Researcher: The target is the RutC family protein YoaB: MTIVRIDAEARWSDVVIHNNTLYYTGVPENLDADAFEQTANTLAQIDAVLEKQGSNKSSILDATIFLADKNDFAAMNKAWDAWVVAGHAPVRCTVQAGLMNPKYKVEIKIVAAV

The starting minibinder is: QFERFTEAEWIRALSPRRREVYLKHRGSDPAMRKALALARSGEYDARVISRMLRRAIDEVIAAQ

Co-folded model of the target and the binder:
């Protein structure tokens, strides 16, 4: 299958699709908001990307959640639990990591079926 | 990724259709103006600025 690169730039592509599988990294746009609101914002962006490709959050296979502060775990999960579809949760990993923009409290990398 | 937004390089990556719409509307469209102001603030990385601008361009296209 051909690799499709959507909105490619010199150092990255915004979305990559190969073998009916979509790769995307969501980051918050509300830089002054707390981890709950940044998670909700990031999940909404993921929903929009999937919808544009005829997919949806129930087709997410894998989600890696990066938190700048491990103490934001409960706030992140509050947004996640409000968003996730019962019975359709992806494989999930949550880790604490230094994020390159110091205002990011969360970053979410997904792999999804399309 | 905290990459700096560079408008000239970014324009070259746009499709001809998106480039035409961007160049025509970047000075007047409120969402494009906001994204460019955020780029000048230095607080937003290139990925976010790119996403904001592409979304604004696509909304203009959809309104035509």

Modeller: Every structure and effect here is a computed prediction, with no lab measurement behind it.

Researcher: Is the binder mutant W10F/A13S predicted to bind worse?

Modeller: No, better, and it becomes the current lead. Phe10 only grazes target Glu9, as tryptophan does. Ser13 rests against that glutamate, where alanine just brushes target Ala8. The closer fit may help, but neither mutation is tested alone.

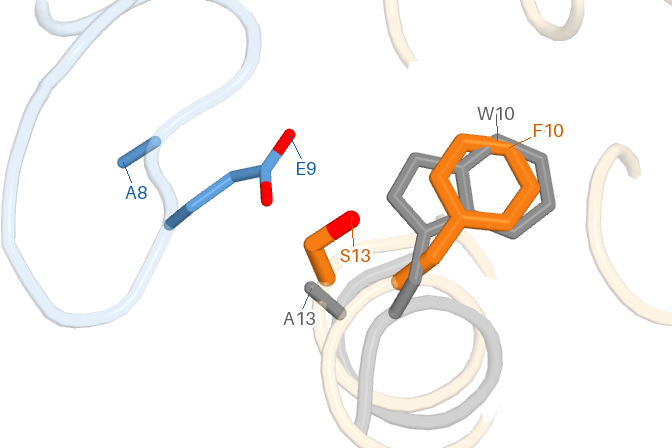
A13S and W10F near target Ala8 and Glu9, with old side chains gray, new ones orange and target residues blue. Here and below, any dashes link polar atoms that lie close in one sampled model; the discussion ignores those that don't recur across predictions.

Researcher: Briefly: Q1M/F2Q/E43Y/D58H and predicted binding?

Modeller: Impairs it greatly. Met1 gains a backbone hydrogen bond to target Met100, but Gln2 gives up phenylalanine's packing against the target's Met100–Pro102 loop. Uncharged Tyr43 loses the salt bridge to target Lys103, and His58 has no steady partner. Binder Arg54 also lets go of target Asp14.

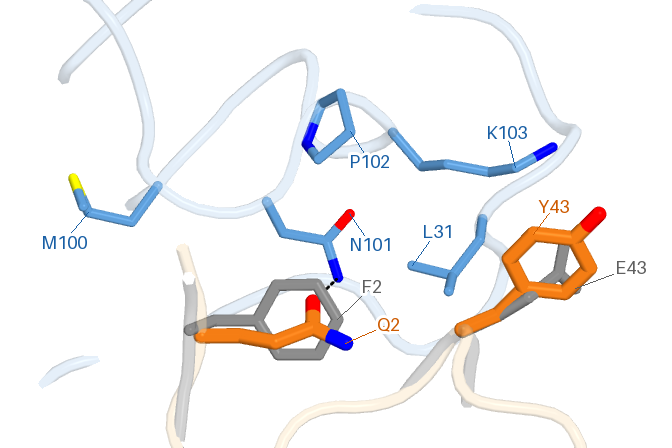
E43Y and F2Q beside target Met100, Asn101, Pro102 and Lys103.

Researcher: Before I order R18L/D45L, is it expected to hurt binding?

Modeller: Yes, predicted binding suffers. Leu18 loses the salt bridge to target Asp7. Leu45 lies against target Tyr104 but can hydrogen-bond to it only through its backbone. The added packing seems not to repay the lost polar contacts.

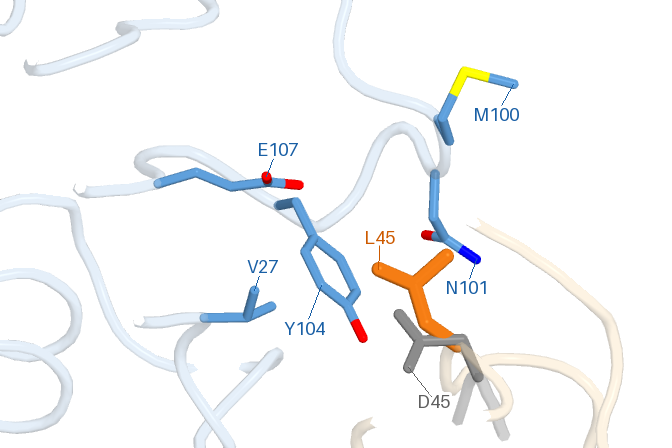
D45L among target Val27, Asn101 and Tyr104.

Researcher: Classify the modelled effect of F10L/E43H/R51M/M52S on affinity: enhancing, neutral or detrimental?

Modeller: Strongly detrimental, and the binder cannot be placed reliably. In the current lead, Arg51 pairs with target Asp14, leans on Tyr24 and hydrogen-bonds to the Thr25 backbone. Methionine cannot replace those polar links, a plausible cause among four mutations.

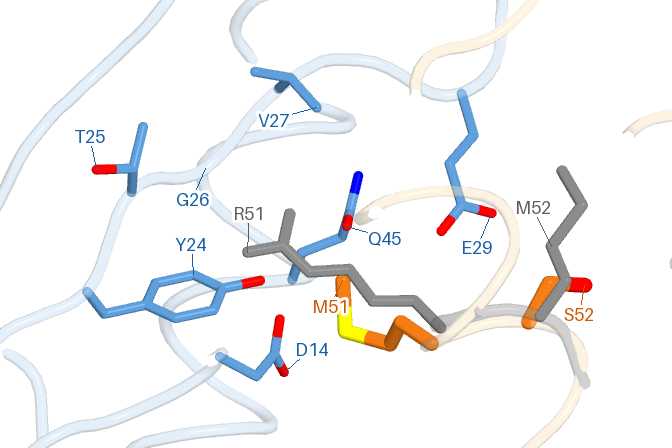
R51M and M52S laid onto the current lead's pose, near target Asp14, Tyr24, Thr25 and Glu29.

Researcher: Tell me whether E3D/T6N/V21T/E43D gains or loses affinity.

Modeller: It gains predicted affinity, and all four mutations carry forward. Asp3 and Asp43 keep the salt bridges to target Arg11 and Lys103, respectively, and Asp43 now also nestles against that lysine. Positions 6 and 21 make no steady target contact before or after. Shorter acids may fit better, though the credit cannot be divided.

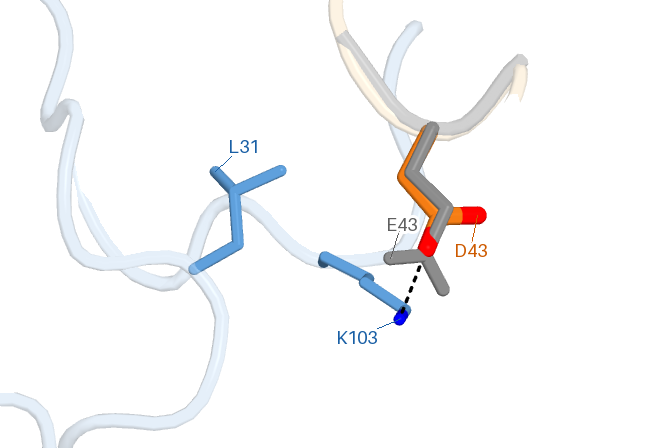
E43D beside target Leu31 and Lys103.

Researcher: Can I order D45W/R47A without worrying about losing binding?

Modeller: No, predicted binding drops sharply. Trp45 spreads over target Val27, Tyr104 and Glu107 but loses the side-chain hydrogen bond to Tyr104. Ala47 still meets target Trp12, without arginine's salt bridge to Glu107. Broader contact at position 45 is evidently not enough.

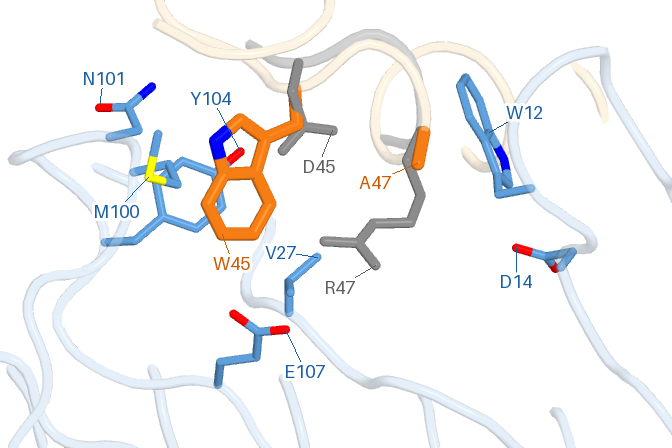
D45W and R47A among target Trp12, Val27, Tyr104 and Glu107.

Researcher: Is D45E/R47M going to bind worse?

Modeller: No, it is predicted to bind better and becomes the current lead. The longer Glu45 keeps the hydrogen bond to target Tyr104 and adds packing there. Met47 stays on target Trp12 and trades the Glu107 salt bridge for contact with Val27. That bridge thus looks dispensable, and a flexible nonpolar chain may suit these two hydrophobic neighbours.

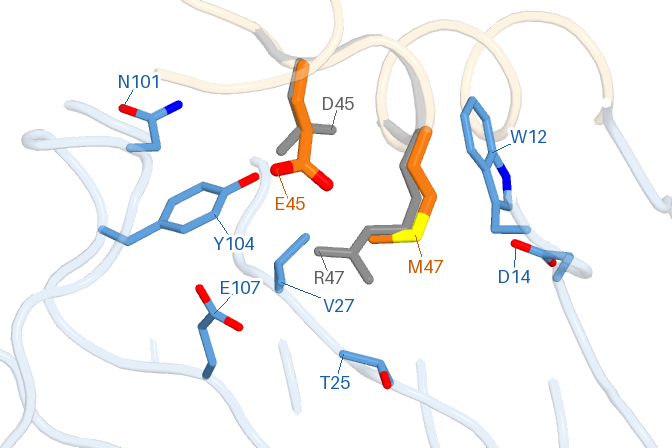
R47M and D45E among target Trp12, Val27, Tyr104 and Glu107.

Researcher: Briefly: D43Q/Y44M and predicted binding?

Modeller: Impairs it. Gln43 replaces the salt bridge to target Lys103 with a hydrogen bond. Met44 still covers target Glu29 and Leu31 but lacks tyrosine's hydrogen bond to the Glu29 backbone. Either loss could matter.

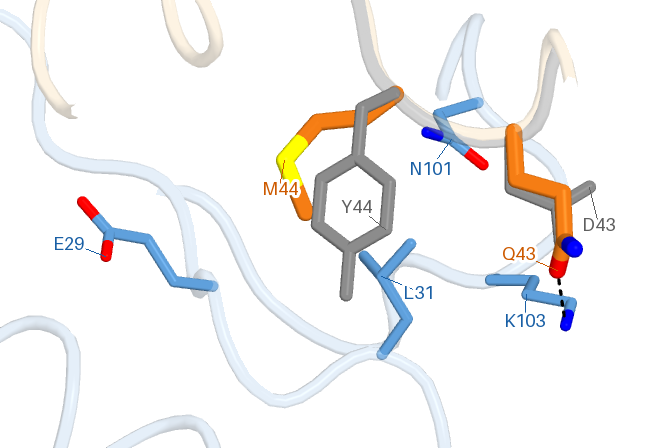
D43Q and Y44M near target Glu29, Leu31 and Lys103.

Researcher: Before Y44N/R51Y goes on the order sheet, does it hurt binding?

Modeller: Yes, predicted binding suffers badly, with no trustworthy pose to inspect. Asn44 lacks the ring that covers target Leu31, and Tyr51 has no positive charge for target Asp14, so both are suspects.

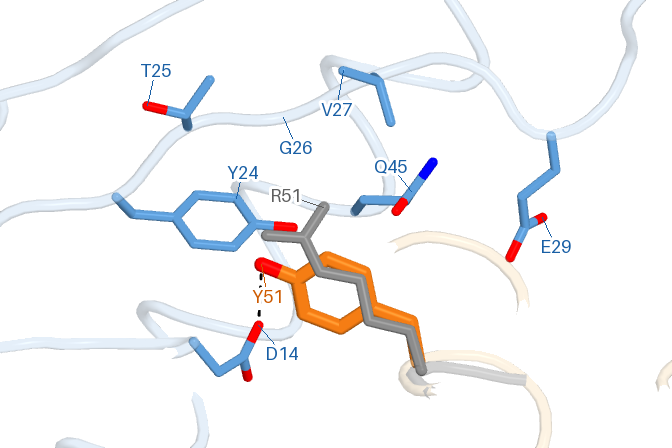
R51Y near target Asp14, Tyr24 and Thr25.

Researcher: Is D43P/Y44R/E45L/M52R enhancing, neutral or detrimental for computed affinity?

Modeller: Severely detrimental. Pro43 drops the salt bridge to target Lys103, while Arg44 and Leu45 lose hydrogen bonds to target Glu29 and Tyr104. Arg52 hardly reaches Glu29, where methionine sits snugly. Placing arginines near an acid does not guarantee a salt bridge.

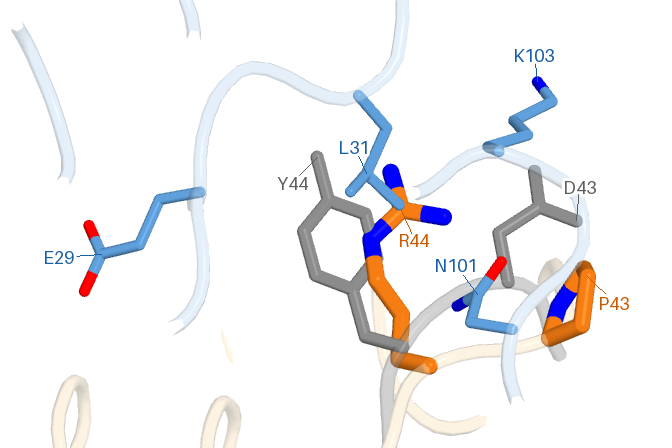
D43P and Y44R near target Glu29, Leu31 and Lys103.

Researcher: Does R18E/E45I/S50N/M52Y gain or lose affinity?

Modeller: It loses a great deal of predicted affinity, and its placement is uncertain. Binder Glu18 may repel target Asp7, which arginine attracts. The current lead's hydrogen bonds from Glu45 to target Tyr104 and from Ser50 to target Glu9 are also at stake.

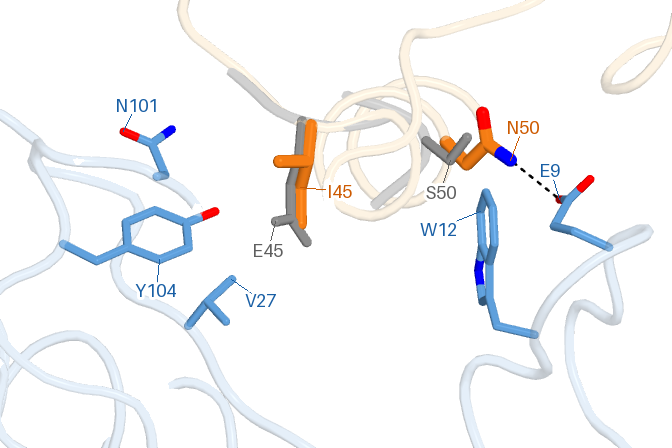
E45I and S50N near target Glu9, Trp12 and Tyr104.

Researcher: Can I order F10Y/A46M without risking binding?

Modeller: No, binding is expected to drop. Tyr10 still skims target Glu9, and Met46 sits against target Trp12 as alanine does. The contacts do not explain this loss.

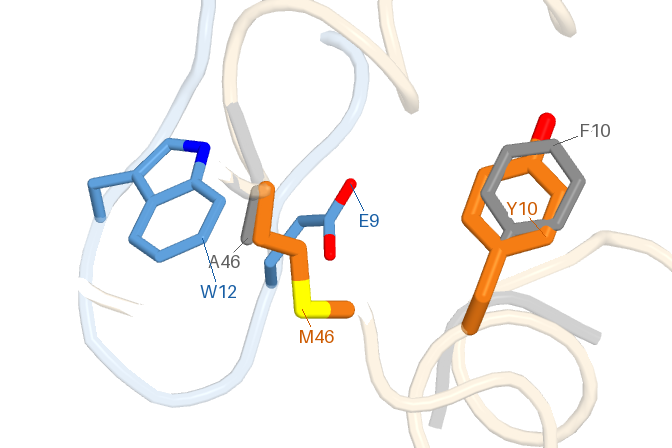
A46M and F10Y beside target Glu9 and Trp12.

Researcher: Is E45D/R55A predicted to bind worse?

Modeller: Yes, worse. Asp45 keeps the hydrogen bond to target Tyr104 but loses the packing, and Ala55 gives up the salt bridge to target Glu29. Both reach and charge may count.

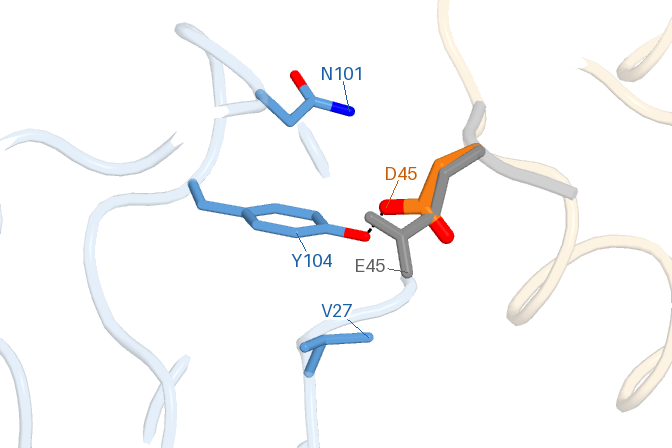
E45D near target Val27, Asn101 and Tyr104.

Researcher: Briefly: R55Q/D58A and modelled binding?

Modeller: Impairs it. The neutral replacements remove salt bridges to target Glu29 and Lys52. Binder Arg18 and Arg54 also lose theirs to target Asp7 and Asp14, suggesting that these charge pairs support one another.

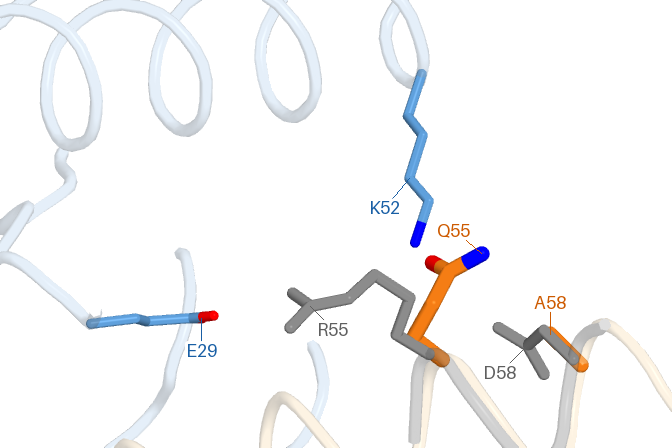
R55Q and D58A beside target Glu29 and Lys52.

Researcher: Before I order Y44W/D58Q, does it hurt binding?

Modeller: Yes, predicted binding suffers greatly. Trp44 holds on to target Leu31 but loses both packing and hydrogen bonding with Glu29, so a larger ring seems no substitute for tyrosine. Gln58 loses the salt bridge to target Lys52, and binder Arg18 again parts from target Asp7.

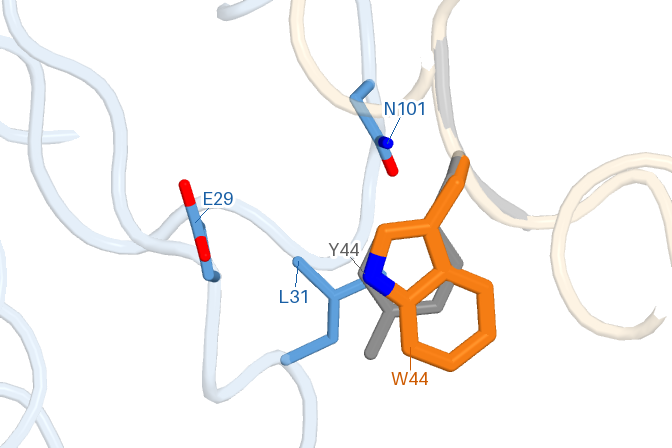
Y44W near target Glu29, Leu31 and Asn101.

Researcher: Classify Y44F/R51K for predicted affinity: enhancing, neutral or detrimental?

Modeller: Detrimental. Phe44 retains the packing but has no hydroxyl for the target's Glu29 backbone. Lys51 hydrogen-bonds to target Tyr24 and Gln45, giving up the Asp14 salt bridge and the Thr25 backbone bond. Arginine's broad, forked tip may matter beyond its charge, though the pair does not isolate that.

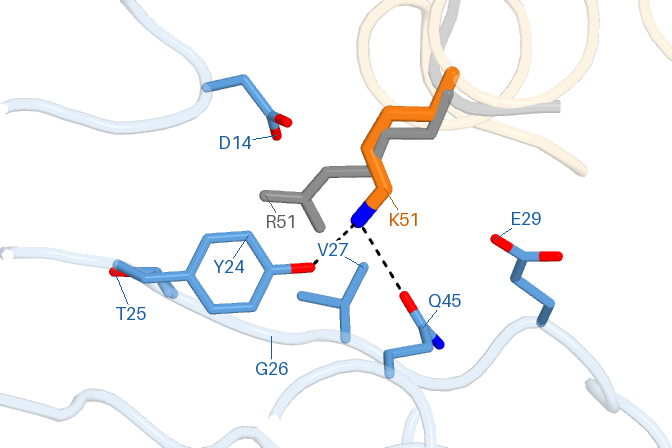
R51K among target Asp14, Tyr24, Thr25 and Gln45.

Researcher: Tell me whether M47Y/M52Y gains or loses affinity.

Modeller: It loses heavily in predicted affinity, and no dependable pose emerges. In the current lead, Met47 fits against target Trp12 and Val27, and Met52 against target Glu29. Stiff, bulky rings may crowd one or both sites.

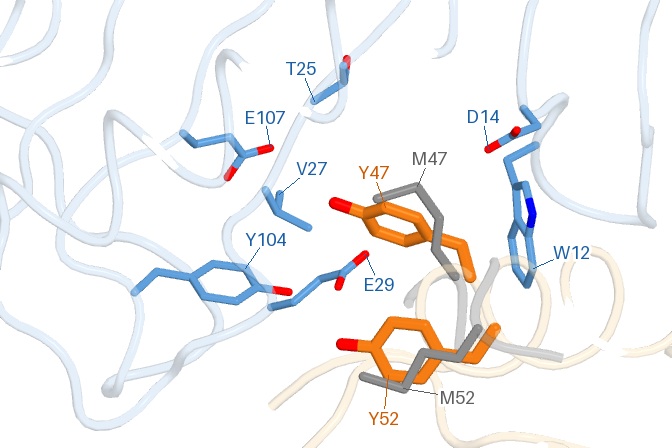
M47Y and M52Y near target Trp12, Val27 and Glu29.

Researcher: Can I order Q1Y/E9Y/V48R/R54E without worrying about binding?

Modeller: No, predicted binding falls steeply, leaving the pose unresolved. The current lead's Arg54 bridges target Asp7, Glu9 and Asp14, a cluster likely to repel glutamate. Arg48 may also be too large where valine meets target Glu29. Binder Gln1 and Glu9 have only glancing contacts to lose.

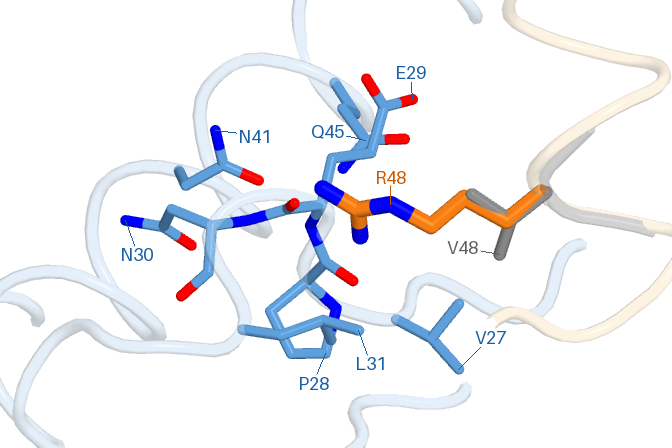
V48R laid onto the current lead's pose, near target Val27, Glu29 and Leu31.

Researcher: Which design is best overall?

Modeller: The one carrying E3D, T6N, W10F, A13S, V21T, E43D, D45E and R47M. It is predicted to bind far better than the start, with a confidently modelled interface.

Its sequence is: QFDRFNEAEFIRSLSPRRRETYLKHRGSDPAMRKALALARSGDYEAMVISRMLRRAIDEVIAAQ

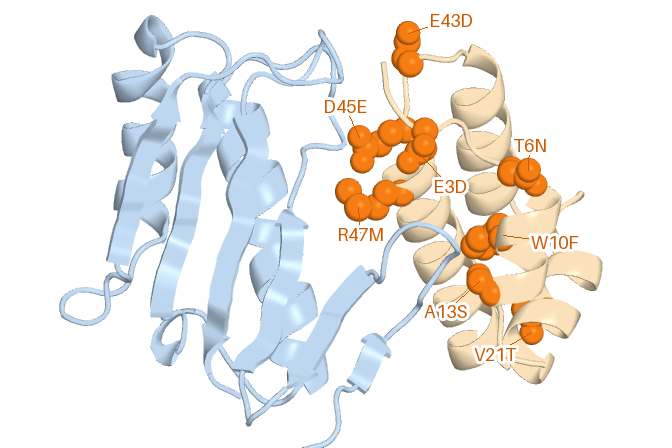
The final complex, with the target pale blue, the binder pale orange and side chains that differ from the start as orange spheres.

Researcher: What does this target want from a binder?

Modeller: The predictions favor arginines facing its acids: binder Arg18 at target Asp7, Arg51 at Asp14, Arg55 at Glu29, and Arg54 among Asp7, Glu9 and Asp14. In return, binder aspartates at 3, 43 and 58 pair with target Arg11, Lys103 and Lys52.

They also favor binder Tyr44 and Glu45, which combine packing with hydrogen bonds at target Glu29 and Tyr104, while Ser50 bonds to target Glu9. Nonpolar packing comes from binder Ala46 and Met47 on target Trp12, Val48 and Met52 on Glu29, and Phe2 on Asn101.

Because the mutations come in groups, each preference is an inference. Together, the predictions argue against neutralizing or reversing those paired charges, trading side-chain hydrogen bonds at 44 and 45 for hydrophobic bulk, or putting larger side chains at 46, 48 and 52.